The target is a DUF4926 domain-containing protein.

Target sequence: MEFNQYDVVKVLEIHNPEKLKGCGSGIGYSSPKIGDIGTIVEIYTDPFLGYDIECSDEQGITKWLTTFQPSEIKMELV

Starting nanobody, numbered sequentially along the chain: EVQLVESGGGLVQPGGSLRLSCAASGFTFSEYSMSWVRQAPGKGLEWVSYINRSGDHTNYADSVKGRFTISRDNSKNTLYLQMNSLRAEDTASYYCARLEPFGFRFDVWGQGTLVTVSS

Nothing here is measured: every structure and every effect on binding is a computed prediction.

Carrying S33T in CDR1, the binder is predicted to be stronger than the starting design. Serine and threonine alike only graze the target's E42, Y44 and D52, so the new contacts arise elsewhere. The binder's Y50 gains a hydrogen bond to target E54, its N59 gains one to the backbone of target G60, and its F102 reaches target P47, although its F104 leaves target I27. The added methyl group may help by settling neighboring side chains. This variant becomes the template, the best design so far and the one to which further mutations are made and compared.

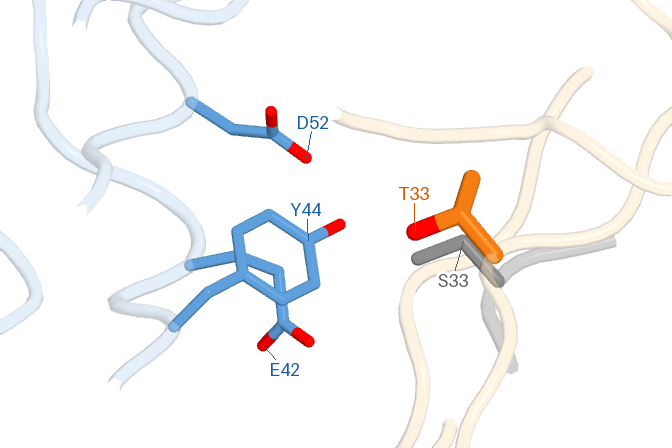
S33T, with the old side chain in gray, the new one in orange and the target's E42, Y44 and D52 in blue. Throughout, dashed lines are the polar contacts of just the one model drawn; only those that persist from model to model count as bonds in the text.

The modelled grip of the G103E variant on the target tightens. Neither glycine nor glutamate at this CDR3 position makes a lasting contact with the target, and the adjacent F102 loses touch with target L49, so the contacts do not explain the gain. Replacing a flexible glycine might restrain the loop in a useful shape. G103E joins S33T in the template.

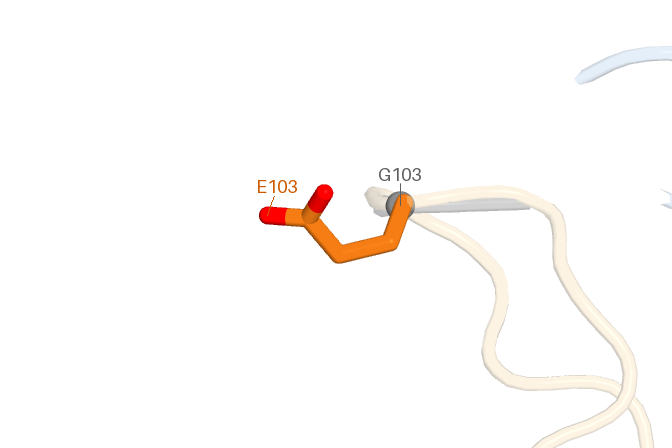
G103E, with no target residue near enough to be drawn.

The L99K variant is predicted to bind the target far less avidly than the template. The leucine, in CDR3, only brushes the target's S25 and I27, whereas lysine forms a salt bridge with target D52 and a hydrogen bond to target T67. Meanwhile the binder's F102 comes away from target G50 and T67, and its framework residue W47 from target T62. The new polar contacts apparently cannot repay the lost packing and the cost of taking a charge out of water. The template keeps L99.

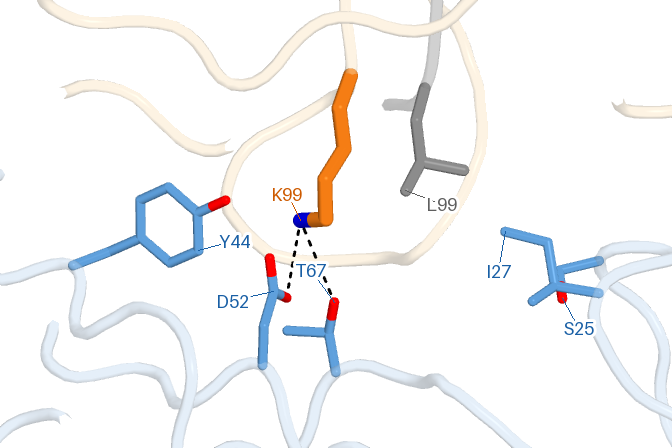
L99K, shown with the target's S25, I27, Y44, D52 and T67.

Judging by the prediction, the Y50K mutant looks like a big step backward. The tyrosine, in CDR2, rests against the target's I27, E54 and L65 and hydrogen-bonds to E54. With lysine, the complex cannot be modelled reliably, so there are no new contacts to interpret. A flexible, charged chain is plausibly a poor substitute for a ring lying against isoleucine and leucine. Y50 stays.

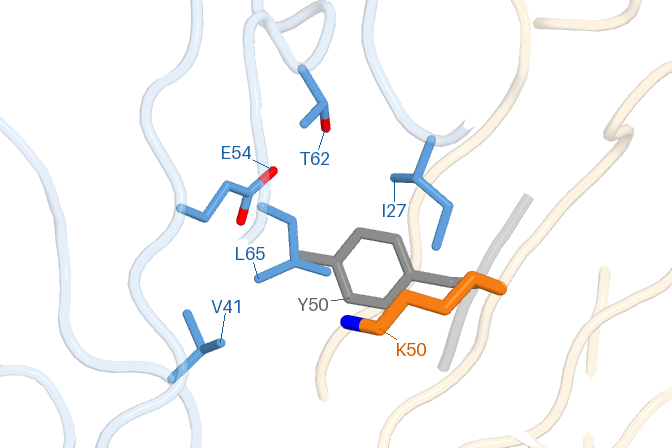
Y50K, with target residues I27, V41, E54, T62 and L65.

The predicted effect of Y50F on binding is neutral. Phenylalanine still lies against the target's E54 and L65, while giving up the hydrogen bond to E54 and the contact with I27. This suggests that the ring does most of the work at binder position 50 and that the hydroxyl is dispensable. With nothing gained, the template retains tyrosine.

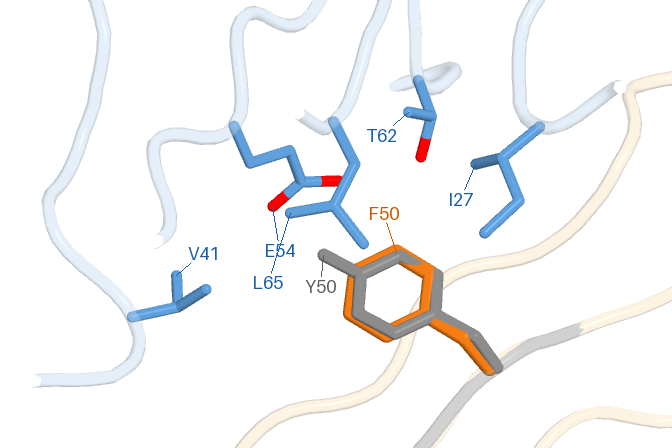
Y50F beside the target's I27, V41, E54, T62 and L65.

The Y50R variant's modelled engagement with the target fades sharply. Arginine keeps the tyrosine's contacts with target I27 and L65, but trades those with E54 for a salt bridge to target D52. Nearby, the binder's N52 and N59 lose their hydrogen bonds to the backbone of target V41 and G60, and its W47 leaves target T62. New contacts from binder T33 to target Y44 and from binder F104 to target I27 do not compensate. Like lysine, arginine seems ill suited to this partly hydrophobic spot despite the acids nearby, and it is not kept.

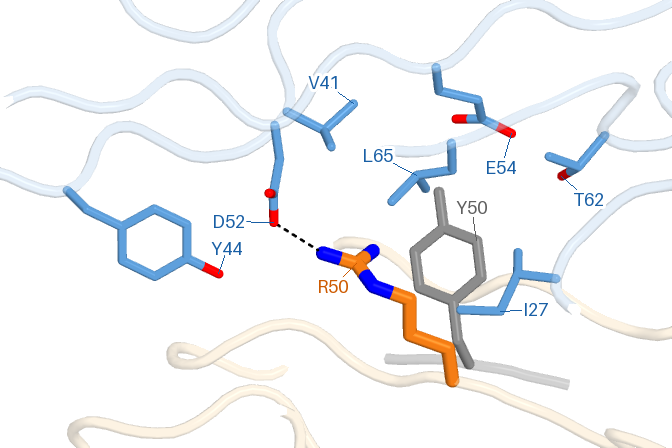
Y50R among target residues including I27, D52, E54 and L65.

With L99T, the binder is expected to be weaker than the template. The shorter threonine loses even the leucine's light touch on target S25 and I27. The binder's Y50 shifts its hydrogen bond from target E54 to D52, and its W47 loses target T62, while its T33 and N52 gain contacts with target E42. A small side chain may leave this part of the interface underfilled, letting its neighbors rearrange to no advantage. The template is unchanged.

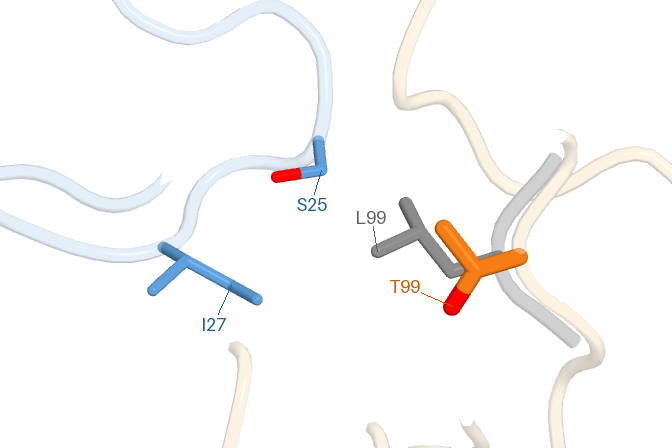
L99T, shown with the target's S25 and I27.

The predicted grip of the Y50S variant loosens. Serine just reaches the target's I27 and makes none of the tyrosine's contacts with E54 or L65, and the binder's N59 loses its hydrogen bond to the backbone of target G60. Set beside Y50F, this points to the ring as the important part of the residue. Shrinking the side chain appears less damaging than giving it a positive charge, but the template again keeps Y50.

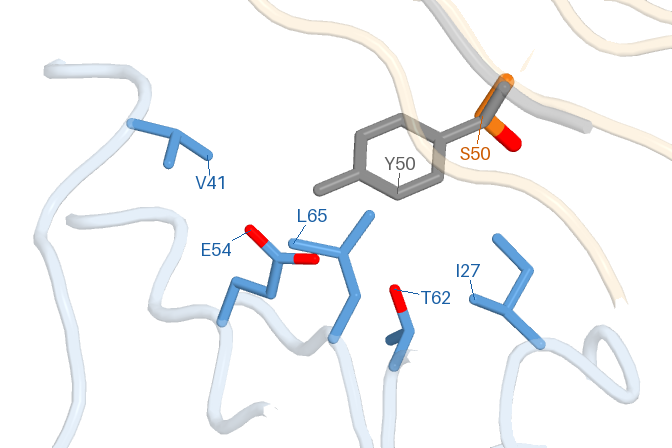
Y50S, with target residues I27, V41, E54, T62 and L65.

The R53F variant is expected to bind less avidly than the template. The arginine, in CDR2, forms a salt bridge with target E42 and a hydrogen bond to the backbone of target I43, and it lies along E42 and Y44. Phenylalanine preserves that packing, and the binder's backbone still hydrogen-bonds to E42, but the side chain's polar interactions are gone. Binder Y50, P101 and F102 also each lose contact with part of the target. Covering this surface seems insufficient without the arginine's charge and hydrogen bonding, so R53 remains.

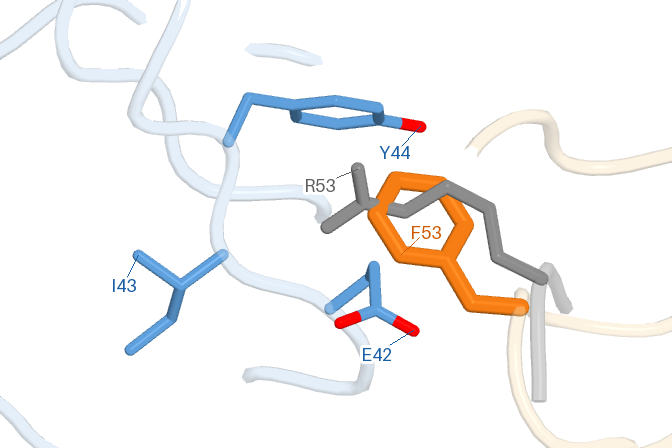
R53F next to the target's E42, I43 and Y44.

Honestly, the N52D mutant looks like a major setback for predicted binding. The asparagine, in CDR2, hydrogen-bonds to target Y6 and to the backbone of target V41. Aspartate has nearly the same shape, but it loses these bonds and sets a negative charge close to target E42. The binder's D56 and H57 also come away from target Y6, though its T33 gains a hydrogen bond to target Y44. Repulsion from E42 is the likely cause, and the mutation is dropped.

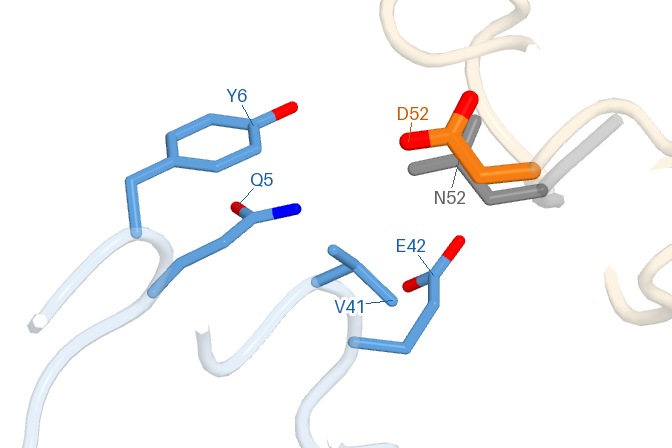
N52D, shown with the target's Q5, Y6, V41 and E42.

The computed effect of P101V on binding is detrimental. The proline, in CDR3, sits against target Y44, and its backbone hydrogen-bonds to target T67. Valine touches both residues but lacks that bond, and the binder's neighboring F102 loses its contact with Y44. Proline's rigid ring may hold the loop in the shape that presents F102 to the target. P101 stays in the template.

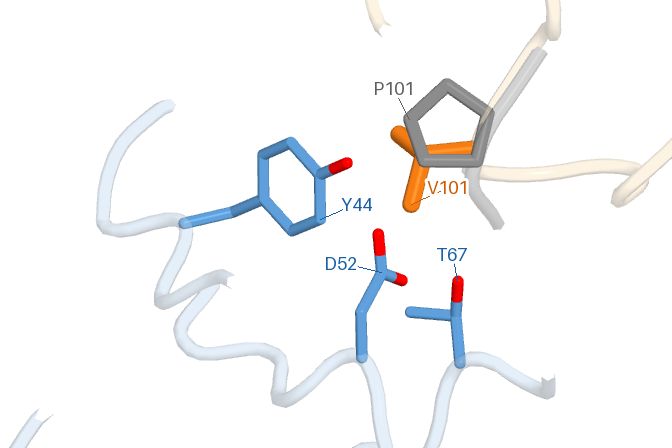
P101V, with target residues Y44, D52 and T67.

The R53Y variant's predicted engagement with the target drops steeply. No trustworthy binding mode emerges to compare with the arginine's contacts to target E42, I43 and Y44. Like phenylalanine, tyrosine cannot form the salt bridge with E42, which probably accounts for part of the loss, but the contacts do not reveal why it fares worse than phenylalanine. The template keeps its arginine.

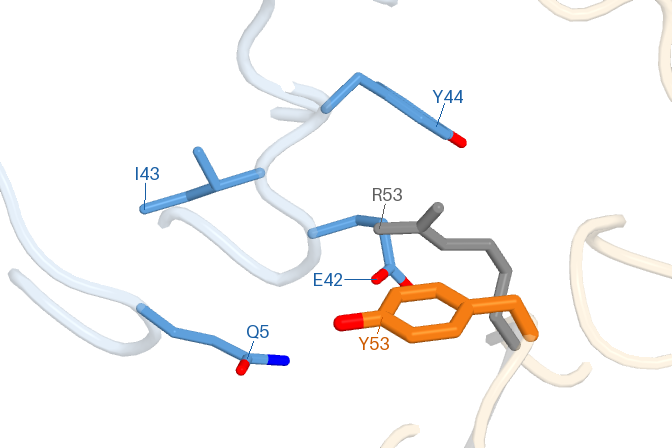
The R53Y variant laid onto the template's pose, with the target's Q5, E42, I43 and Y44.

Carrying D56Q, the binder is no different in computed strength from the template. The aspartate, in CDR2, both leans on target Y6 and hydrogen-bonds to it, and glutamine keeps only the hydrogen bond. The binder's H57 also slips off Y6, while its N52 gains a hydrogen bond to target E42 and its F102 regains target L49. A negative charge therefore seems unnecessary at position 56, where a neutral polar group serves equally well. The mutation is not carried forward.

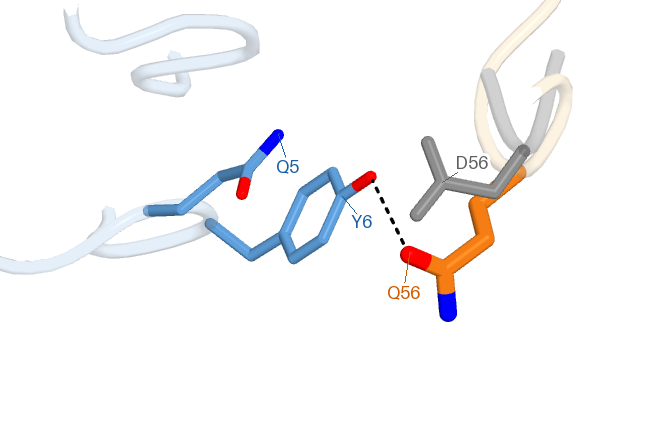
D56Q beside the target's Q5 and Y6.

The modelled grip of the L99E variant loosens greatly. In place of the leucine's faint contact with target S25 and I27, glutamate brings a negative charge close to target D52, and the binder's W47 again loses target T62. Repulsion is a reasonable explanation, but since lysine also does very badly, the position seems to reject charge of either sign. The template is left as it is.

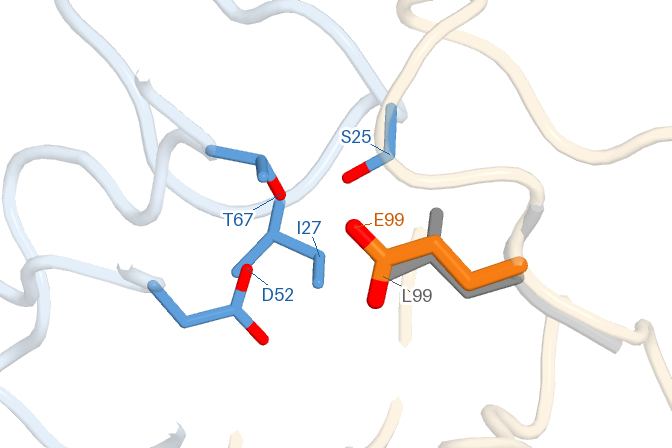
L99E, shown with the target's S25, I27, D52 and T67.

The L99M variant is predicted to bind less avidly than the template. Methionine makes firmer contact with target I27 than leucine does and also reaches target L65, yet the binder's W47 loses target T62 once more. More hydrophobic contact at position 99 is evidently not enough, perhaps because this flexible side chain fits at the expense of the surrounding packing. Methionine is not adopted.

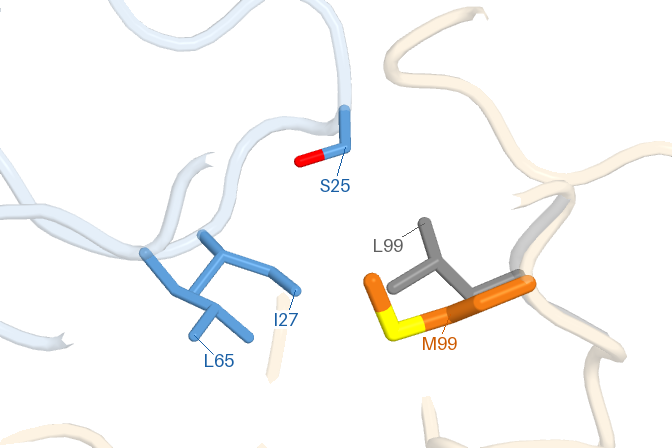
L99M, with target residues S25, I27 and L65.

In the prediction, the L99Y mutant looks like an improvement. Tyrosine sits firmly against the target's S25 and I27, which leucine only skims, and hydrogen-bonds to target T67. The binder's N52 gains a hydrogen bond to target E42, its F106 moves from target S25 to G26, and its F102 lets go of T67. Binder W47 keeps the contact with target T62 that is lost with lysine, threonine, glutamate and methionine. Lysine also bonds to T67, so the advantage probably lies in offering that bond from a rigid, uncharged ring that fills the space. L99Y enters the template alongside S33T and G103E.

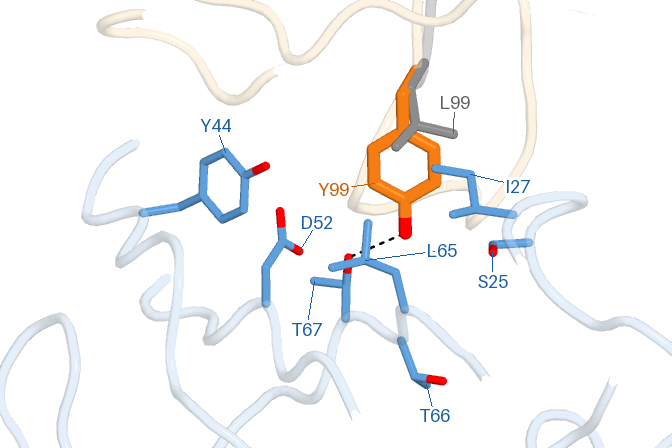
L99Y among target residues including S25, I27, D52 and T67.

The predicted effect of N52I on binding is neutral. Isoleucine replaces the asparagine's hydrogen bonds to target Y6, E42 and the V41 backbone with nonpolar contact against V41 and E42, and the binder's D56 loses its hold on Y6. Packing can apparently stand in for hydrogen bonding here, which strengthens the case that charge is what harms N52D. The template keeps asparagine.

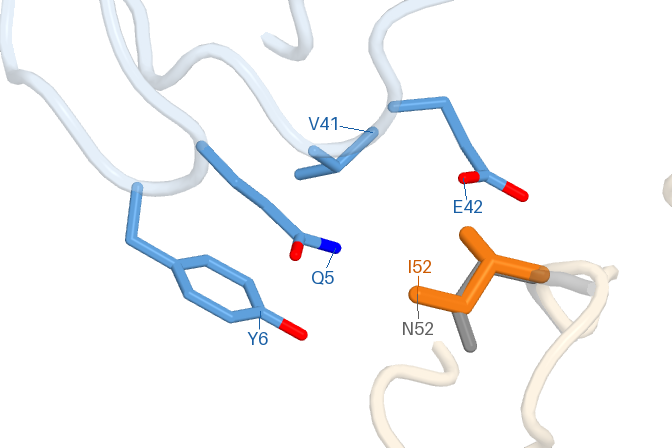
N52I, shown with the target's Q5, Y6, V41 and E42.

The P101R variant's engagement with the target is expected to fade. Arginine maintains the proline's contacts with target Y44 and T67 and adds a hydrogen bond to the backbone of target D46, but the binder's F102 comes away from target Y44, G50 and Q69. Both valine and arginine thus dislodge F102 from Y44, supporting the idea that proline matters for positioning its neighbor. P101 is retained.

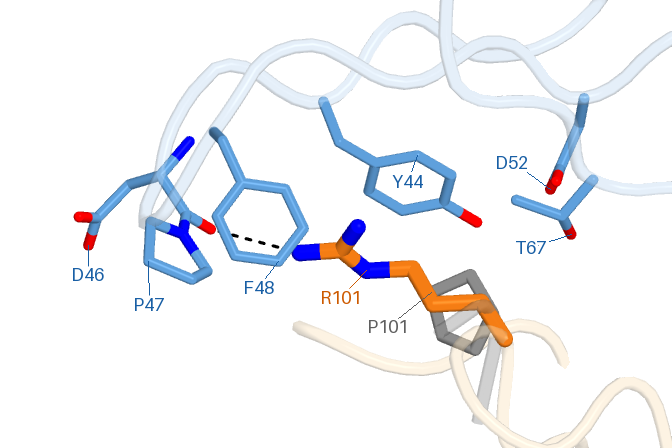
P101R among target residues including Y44, D46 and T67.

The best design overall carries S33T, G103E and L99Y. It is predicted to bind far better than the starting nanobody, and its interface is modelled with confidence.

Final sequence: EVQLVESGGGLVQPGGSLRLSCAASGFTFSEYTMSWVRQAPGKGLEWVSYINRSGDHTNYADSVKGRFTISRDNSKNTLYLQMNSLRAEDTASYYCARYEPFEFRFDVWGQGTLVTVSS

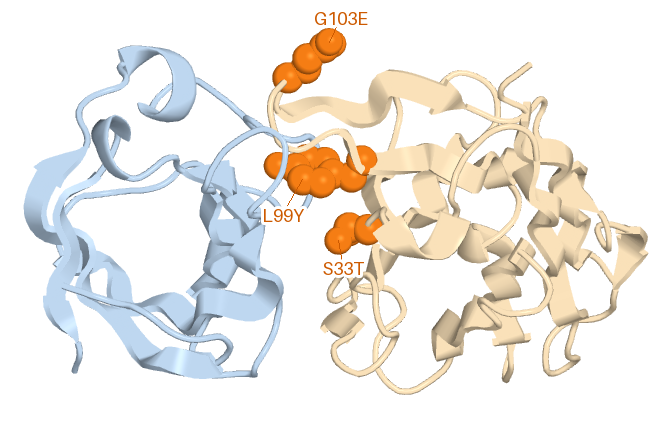
The whole final complex, with the target in pale blue, the binder in pale orange and the side chains that differ from the start as orange spheres.

Against this target, the predictions favor an interface carried by CDR2 and CDR3. In CDR2, position 50 wants an aromatic ring, tyrosine or phenylalanine, against target E54 and L65. Position 53 does best with arginine, which pairs with target E42 and bonds to the I43 backbone. Position 52 accepts uncharged asparagine or isoleucine, and position 56 accepts either aspartate or glutamine as a partner for target Y6.

In CDR3, the predictions favor tyrosine at 99, spanning target S25, I27 and T67, and proline at 101, which appears to keep binder F102 against the target surface around Y44. Threonine at 33 in CDR1 and glutamate at 103 are also preferred, probably for indirect reasons. Binder W47, H57, N59, F102, F104 and F106 all contact the target too, but their preferences are untested.

The changes to avoid, by these predictions, are positive charge at binder position 50, either charge at 99, negative charge at 52, aromatic rings at 53, small side chains at 50 or 99, and methionine at 99. The target's acidic residues do not make every added positive charge useful: both new salt bridges to its D52 come with large predicted losses, whereas an uncharged ring that fills the space nearby improves predicted binding.